Substitutions in a nanobody against an archaeal CoA-binding protein

The target was a CoA-binding protein from Archaea, possibly a single domain of it: MRIAIIGASKNREKFSNKAVRAYKENHHVVFPVNPNEREIEGLACYNSVFEIPLDIDAASIYLPPALGIKVADDIIKKKIKKVYLNPGSESDEIIRKLKKKRIQVLQECSIKAIGIDPEKYK

The starting binder was a 117-residue nanobody: QVQLQESGGGLVQPGGSLRLSCAASGFTSSIGAMRWYRQAPGEEREFVAFILVESGYSNYADSVKGRFTISRDNGKNTLYLQMNSLKPEDTAVYFCVAVDYENLPSWGQGTQVTVSS

This is the structural model for those sequences.
Amino acid sequence: MRIAIIGASKNREKFSNKAVRAYKENHHVVFPVNPNEREIEGLACYNSVFEIPLDIDAASIYLPPALGIKVADDIIKKKIKKVYLNPGSESDEIIRKLKKKRIQVLQECSIKAIGIDPEKYK
Amino acid sequence: QVQLQESGGGLVQPGGSLRLSCAASGFTSSIGAMRWYRQAPGEEREFVAFILVESGYSNYADSVKGRFTISRDNGKNTLYLQMNSLKPEDTAVYFCVAVDYENLPSWGQGTQVTVSS
Repeated sequence: MRIAIIGASKNREKFSNKAVRAYKENHHVVFPVNPNEREIEGLACYNSVFEIPLDIDAASIYLPPALGIKVADDIIKKKIKKVYLNPGSESDEIIRKLKKKRIQVLQECSIKAIGIDPEKYK
Repeated sequence: QVQLQESGGGLVQPGGSLRLSCAASGFTSSIGAMRWYRQAPGEEREFVAFILVESGYSNYADSVKGRFTISRDNGKNTLYLQMNSLKPEDTAVYFCVAVDYENLPSWGQGTQVTVSS
């Protein structure tokens, strides 16, 4: 599937970087999103999901709630229908906003969601 | 594999204009988007503009909006950057980037633009 990793980091110790590597290694097409980066793990990085040139099947959010709510409008505008809220990114506000637009919200680790142990990645 | 060759850089006075070209060759049917970046001495590469291949949708960094225009030839694999009202702050090496449908970037070698009196 095509997945956006929102809040992706080039720091390989961060879970948002491990998510990029885990999904890429498991044959997904990965779109890192971080306005401060041009490339992450050899992939083009985007300022926002709206700038991605392809339809996106899912987004995985690695942002604190205050920043996560700011990207929810971009997710809705991009017509992304499935969102992972990783531990620490959850809030009632973002969940309510996304569900109101009939977007599936999964409050779980997106790496574990594809059957991968995040501890496998250094 | 996509190969990119930039051209059109040079020395220009403030207020002047330049047009950069980027010729793409190789497996160009896989290109979904094309971008311009620039890098001033001692600084990191900076986003300038992008264009989506299929729709022609484009957008710009705030610092160049209204002065620069990104475009492509119809049916050609050539990307352009028209740069007007050039300022000393626009001095940089300008890089062309092609991004394929697997989100893999290919970079050109860059072309120097110098804006000086």

The site combined the target's strand residues V29 to P32 with a largely loop stretch from R38 to L54, which included helical F50 and E51. Numbering runs sequentially along each chain, without an antibody scheme. Every structure, and every gain or loss described here, was computed rather than measured.

In the starting model, the binder's CDR3 lay against target F31, L43, A44 and Y46, with N103 making hydrogen bonds there. CDR1 and CDR2 met at target P53, and the framework reached target R38 and E39. Each variant was built on the best design so far, the baseline, and compared with it.

F50S, in the binder's CDR2, ranked lower. The phenylalanine had rested against target E51, and with serine the complex could not be modelled reliably. Serine was probably too small to cover the same surface.

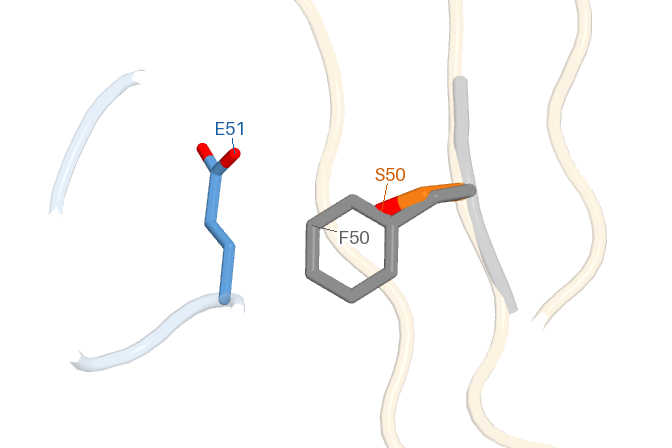
Binder F50S beside target E51, with the old side chain in gray, the new one in orange and the target in blue. In every panel, a dashed line is a polar contact in that particular model; the text counts only contacts that most of the models share.

Combining Y101F, L104I and P105I in CDR3 made the modelled interaction much weaker. Y101 had lain against target L54 and P105 against E39 and L43, while L104 only grazed G42 and L43. No dependable pose emerged. Losing proline's restraint on the loop was one possible cause, but the substitutions were not separated.

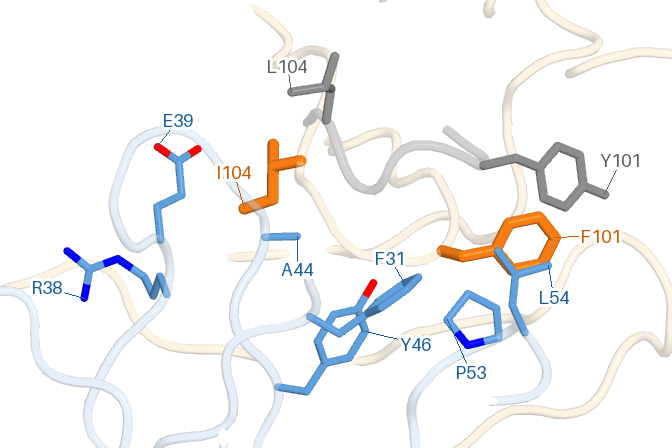
Y101F and L104I laid onto the earlier pose, with target F31, R38, E39, A44, Y46, P53 and L54.

With R35F in CDR1, the design ranked lower. The arginine had hydrogen-bonded to the backbone of target C45 and leaned on Y46. A phenyl ring cannot donate that bond, which may explain why the variant's placement was uncertain.

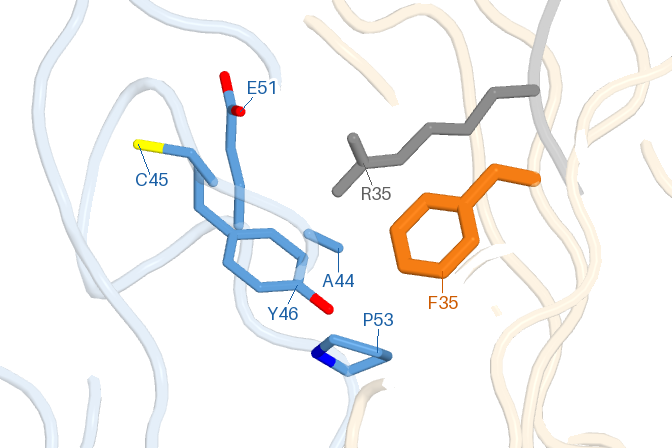
R35F with target A44, C45, Y46, E51 and P53.

N103G, in CDR3, ranked far lower. The asparagine had hydrogen-bonded to the backbone of target V30 and A44 and to Y46, while nestling against F31, A44 and Y46. Its own backbone had also paired with that of A44. Glycine gave no convincing complex, presumably because the side-chain bonds and packing disappeared together.

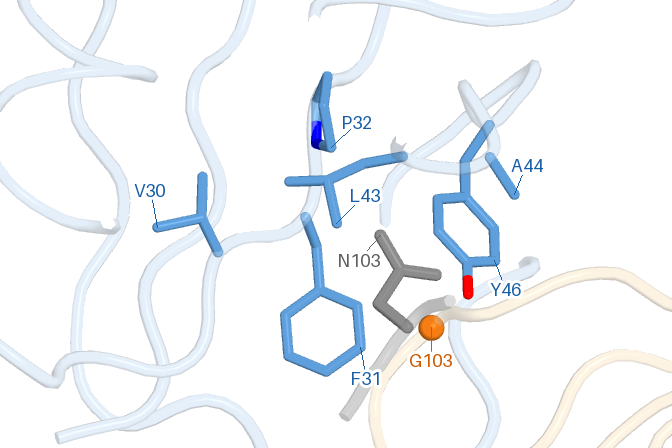
N103G among target V30, F31, P32, L43, A44 and Y46.

N103F weakened the modelled interaction greatly and left the binder without a reliable position. A ring might have seemed a good partner for target F31 and Y46, but it was bulkier than asparagine and offered nothing to the backbone groups of V30 and A44.

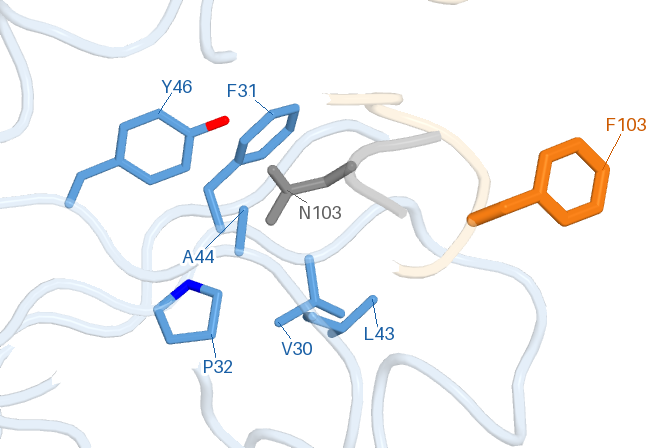
N103F laid onto the earlier pose, among target V30, F31, P32, L43, A44 and Y46.

Back in CDR1, R35W ranked lower. Arginine's bond to target C45 and its contact with Y46 gave way to a model too uncertain to read. In this background, neither aromatic residue seemed able to stand in for the flexible, charged side chain.

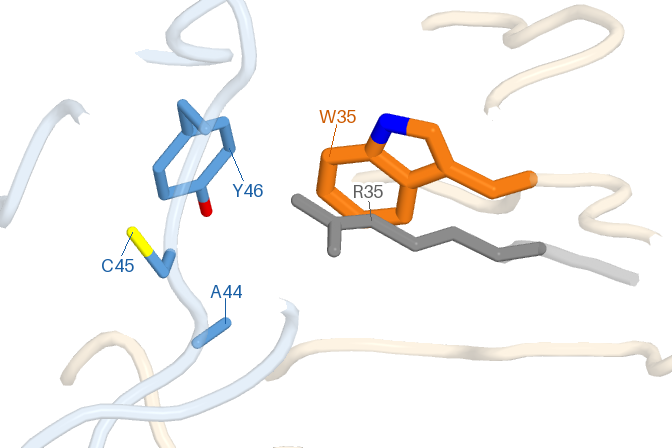
R35W beside target A44, C45 and Y46.

G32T, also in CDR1, ranked far higher and became the baseline. Glycine had scarcely reached target P53, whereas threonine sat against both P53 and L54. A small branched side chain plausibly filled vacant space over this nonpolar patch. Elsewhere, binder F47 replaced R45 against target R38, the backbone hydrogen bond from R45 was lost, and binder Y101 eased away from target L54.

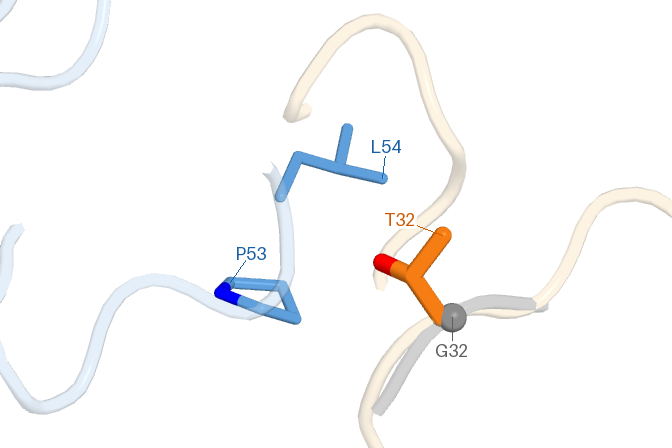
G32T beside target P53 and L54.

The modelled interaction became much weaker with T32I, L52G and L104D, and no pose could be trusted. T32 had covered target P53 and L54, L52 in CDR2 had also pressed on P53, and L104 had brushed G42 and L43. Stripping a side chain from P53 could have mattered, as could the extra bulk at 32 or the new charge at 104.

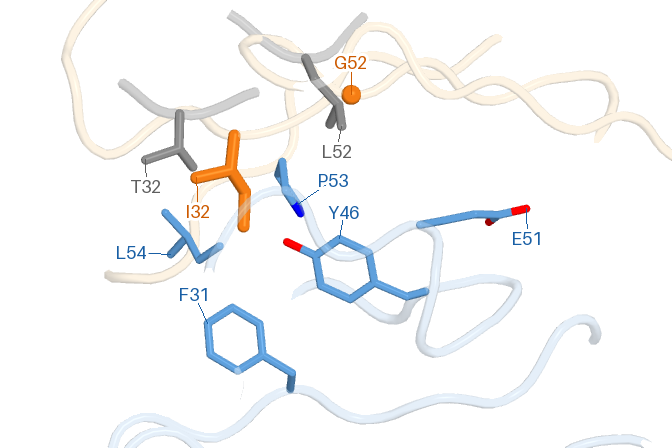
T32I and L52G with target F31, Y46, E51, P53 and L54.

Together, T32V, R35W and Y101M ranked higher, and all were carried forward. Valine kept the contact with target P53. Tryptophan exchanged arginine's hydrogen bonds, by then to the backbone of target R38 and C45, for packing against A44 and Y46. Methionine, like the tyrosine before it, only skimmed target V29 and L54. In CDR2, binder Y57 and N59 gained hydrogen bonds to target E51, with Y57 also lying against it. R35W alone had ranked lower in the starting design, so either its effect depended on its neighbours or the other substitutions outweighed it.

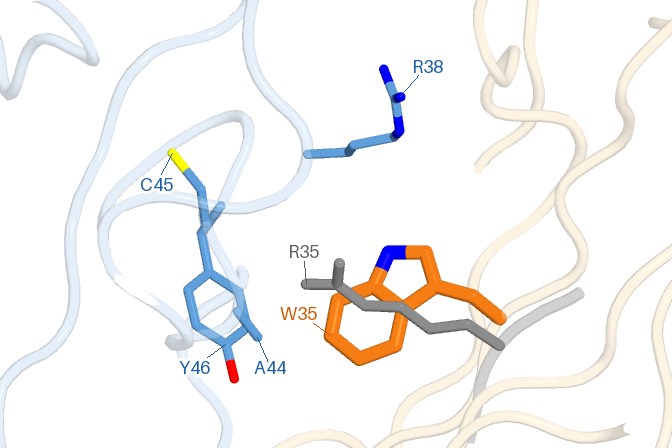
R35W with target R38, A44, C45 and Y46.

Restoring glycine with V32G sent the design far lower in rank. Without the valine against target P53, the model no longer settled on a clear complex. This supported the idea that position 32 needed a side chain on that patch.

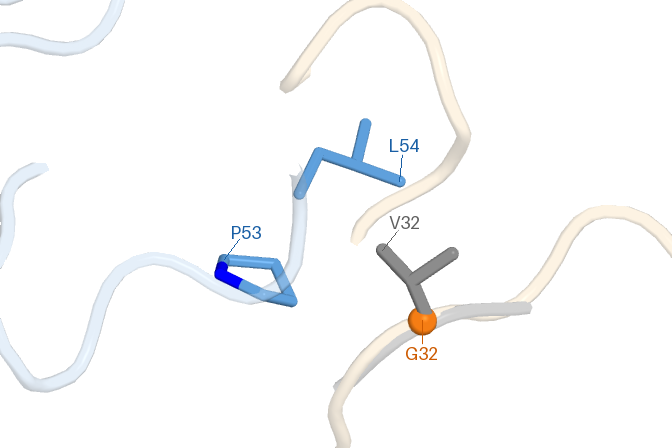
V32G laid onto the earlier pose, beside target P53 and L54.

L52Y in CDR2 made the modelled interaction weaker. Tyrosine preserved leucine's contact with target P53 and added hydrogen bonds to the backbone of E51 and I52, while binder P105 gained packing against target E39 and A44. However, binder Y57 lost its contacts with target F50 and E51, including the hydrogen bond. The new bonds apparently did not repay the disturbance to this neighbour.

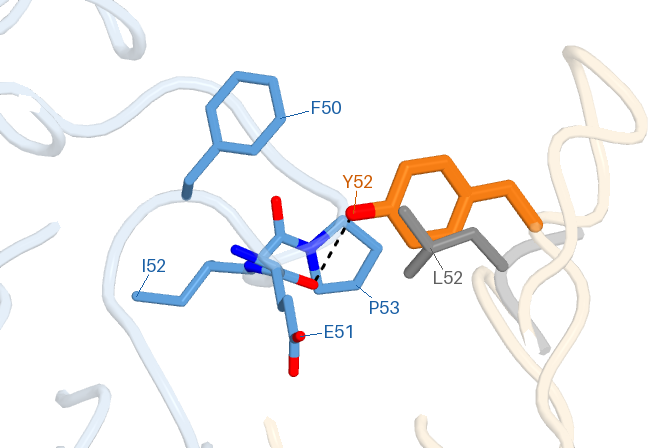
L52Y beside target F50, E51, I52 and P53.

The variant carrying A33G, L52P and M101N ranked far lower. A33 and L52 had both rested on target P53, but the binder now adopted a different pose in which neither position kept a consistent contact. Position 101 moved from the fringe of target V29 and L54 to that of K24, G42 and L43. Losing the hold around P53 may have let the binder shift.

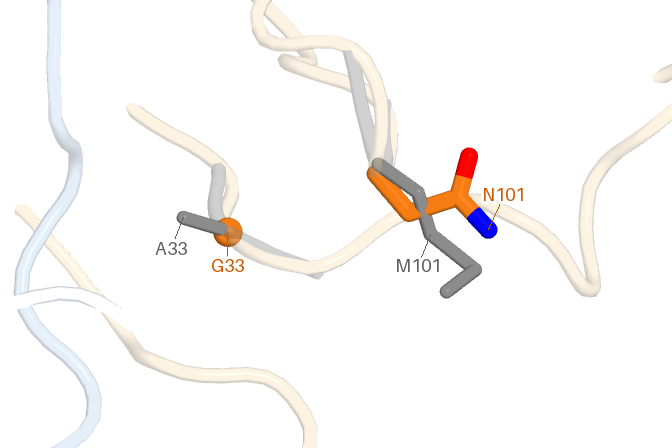
M101N and A33G, with the old binder laid onto the new pose and no target residue close enough to draw.

N103V left the modelled interaction much weaker, with no credible pose. Valine is close to asparagine in size, but its branched, nonpolar side chain could not reproduce the hydrogen bonds to target V30, A44 and Y46. Size alone seemed insufficient here.

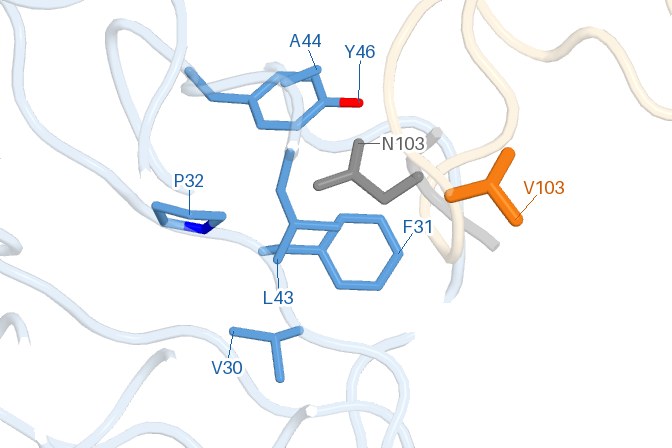
N103V laid onto the earlier pose, among target V30, F31, P32, L43, A44 and Y46.

A variant with V32T, L52S and N103Y ranked far lower and could not be placed with confidence. V32 and L52 had both contacted target P53. Since threonine had served well at 32 before, suspicion fell on the shortened side chain at 52 and especially on the loss of asparagine's hydrogen bonds.

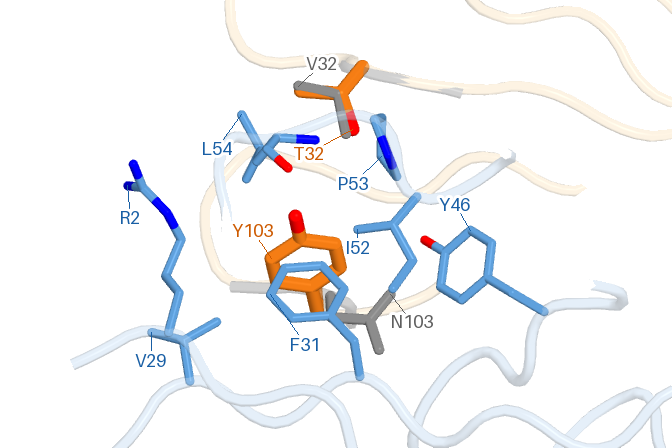
N103Y and V32T laid onto the earlier pose, with target residues including V29, F31, Y46, P53 and L54.

L104Q in CDR3 strengthened the modelled interaction and joined the baseline. Leucine had made only glancing contact with target G42 and L43, and glutamine stayed just as peripheral while also approaching K24. Binder P105 gained packing and W107 a hydrogen bond with target E39, while binder V99 loosened from target A44. A polar residue may have suited this edge better, though its own contacts did little to explain the gain.

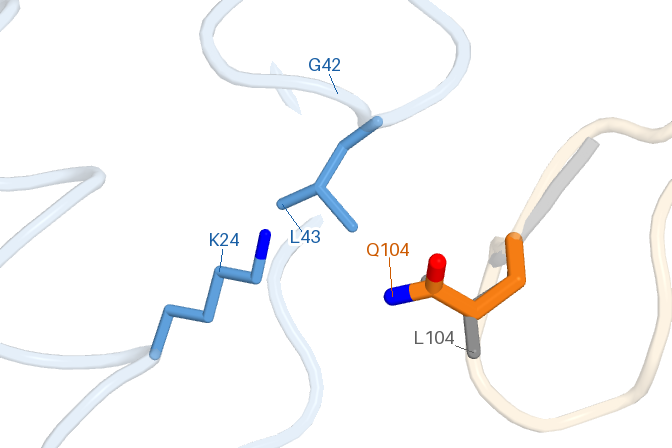
L104Q near target K24, G42 and L43.

On this baseline, L52Y ranked far lower. Tyrosine again lay on target P53 and bonded to the backbone of E51 and I52, and binder V99 regained target A44. This time both Y57 and F50 of the binder lost their hold on target E51, which again suggested that the larger ring disrupted the surrounding CDR2 contacts.

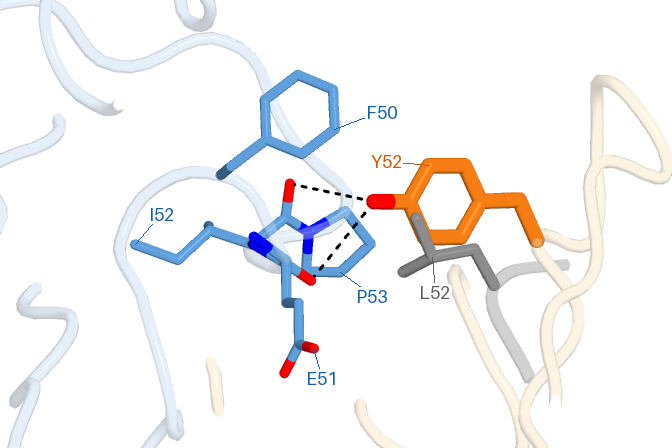
L52Y with target F50, E51, I52 and P53.

Introducing Y57L, E102Y and P105L weakened the modelled interaction sharply. Y57 had packed against target F50 and E51 and hydrogen-bonded to E51, whereas leucine merely grazed F50. Position 102 remained marginal near target V29 and L43, and L105 added A44 to proline's contacts with E39 and L43. Binder W35 and F47 also gained packing, but N59 lost its hydrogen bond to target E51 and W107 its bond to target E39. The extra packing seemingly could not replace the bonds to these glutamates.

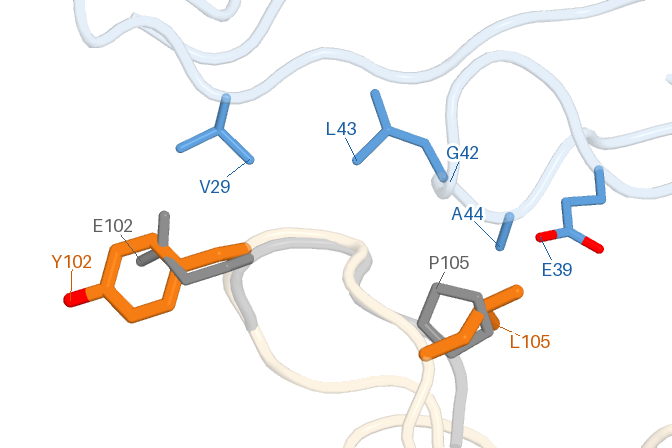
P105L and E102Y with target V29, E39, G42, L43 and A44.

L52I, V99Y and N103D together ranked far lower and yielded no well-defined complex. L52 had sat on target P53, and V99 had lightly touched A44 and Y46. Aspartate kept the shape of N103 but replaced its hydrogen-bond donor with a negative charge, probably a poor match for the target backbone at V30 and A44. The other substitutions may also have contributed.

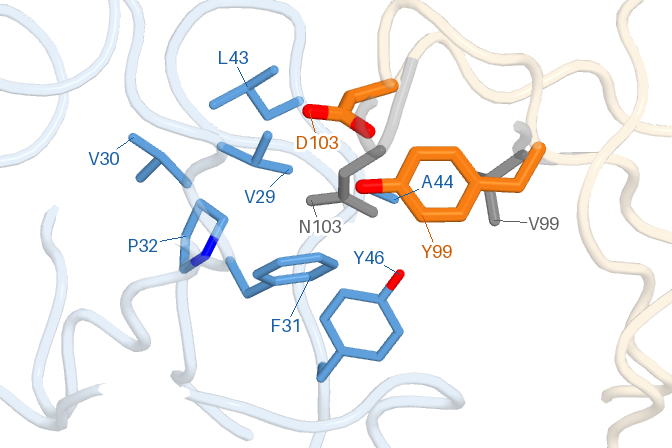
N103D and V99Y with target V29, V30, F31, P32, L43, A44 and Y46.

With W35R, L52T and Q104L, the design ranked lower. Arginine traded tryptophan's packing against target Y46 for a bond to the C45 backbone, threonine stayed on P53, and leucine settled against L43. Binder V99 recovered target A44, but Y57 lost its hydrogen bond to target E51. That loss echoed earlier weaker variants, although it could not be assigned to any single substitution.

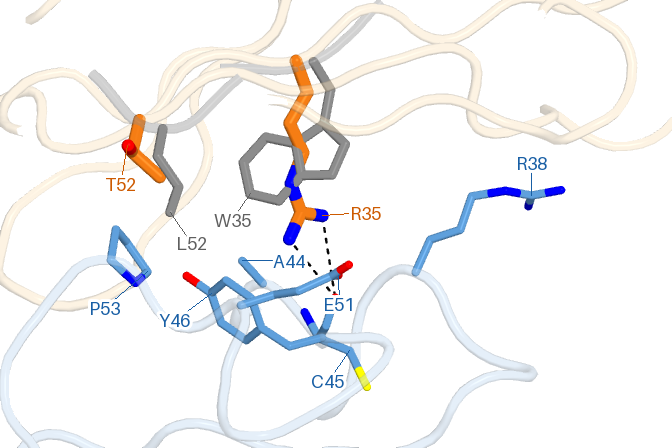
W35R and L52T with target R38, A44, C45, Y46, E51 and P53.

The best design overall ranked far higher than the start and carried G32V, R35W, Y101M and L104Q: QVQLQESGGGLVQPGGSLRLSCAASGFTSSIVAMWWYRQAPGEEREFVAFILVESGYSNYADSVKGRFTISRDNGKNTLYLQMNSLKPEDTAVYFCVAVDMENQPSWGQGTQVTVSS

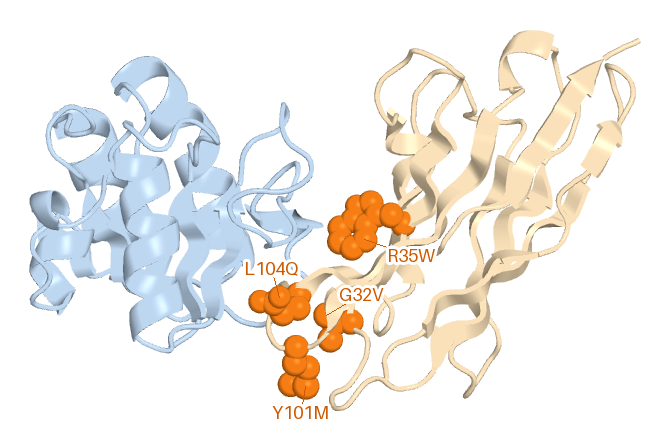
The whole final complex, with the target in pale blue, the binder in pale orange and the side chains that differ from the start as orange spheres.

In this confidently modelled complex, the binder engaged the target around V30, A44 and Y46, over P53 and L54, and at E51 and E39. The predictions favored asparagine at binder position 103, where a compact amide could bond to the target's backbone. Every variant that replaced it ranked far lower. Over target P53 they favored a small branched residue at binder position 32, valine or threonine, alongside A33 and L52. They also favored keeping binder F50, Y57 and N59 around target E51, with the rings supplying packing and Y57 and N59 donating hydrogen bonds, and keeping binder P105 and W107 at target E39. Glutamine was preferred to leucine at 104, while W35 on target Y46 and M101 on target L54 were supported only in combination.

The substitutions to avoid, on these predictions, were glycine at binder position 32, serine at 50, tyrosine at 52, and glycine or a nonpolar residue at 103. Added contacts were a poor guide by themselves, since variants that gained them while losing the bond from binder Y57 to target E51 consistently ranked lower.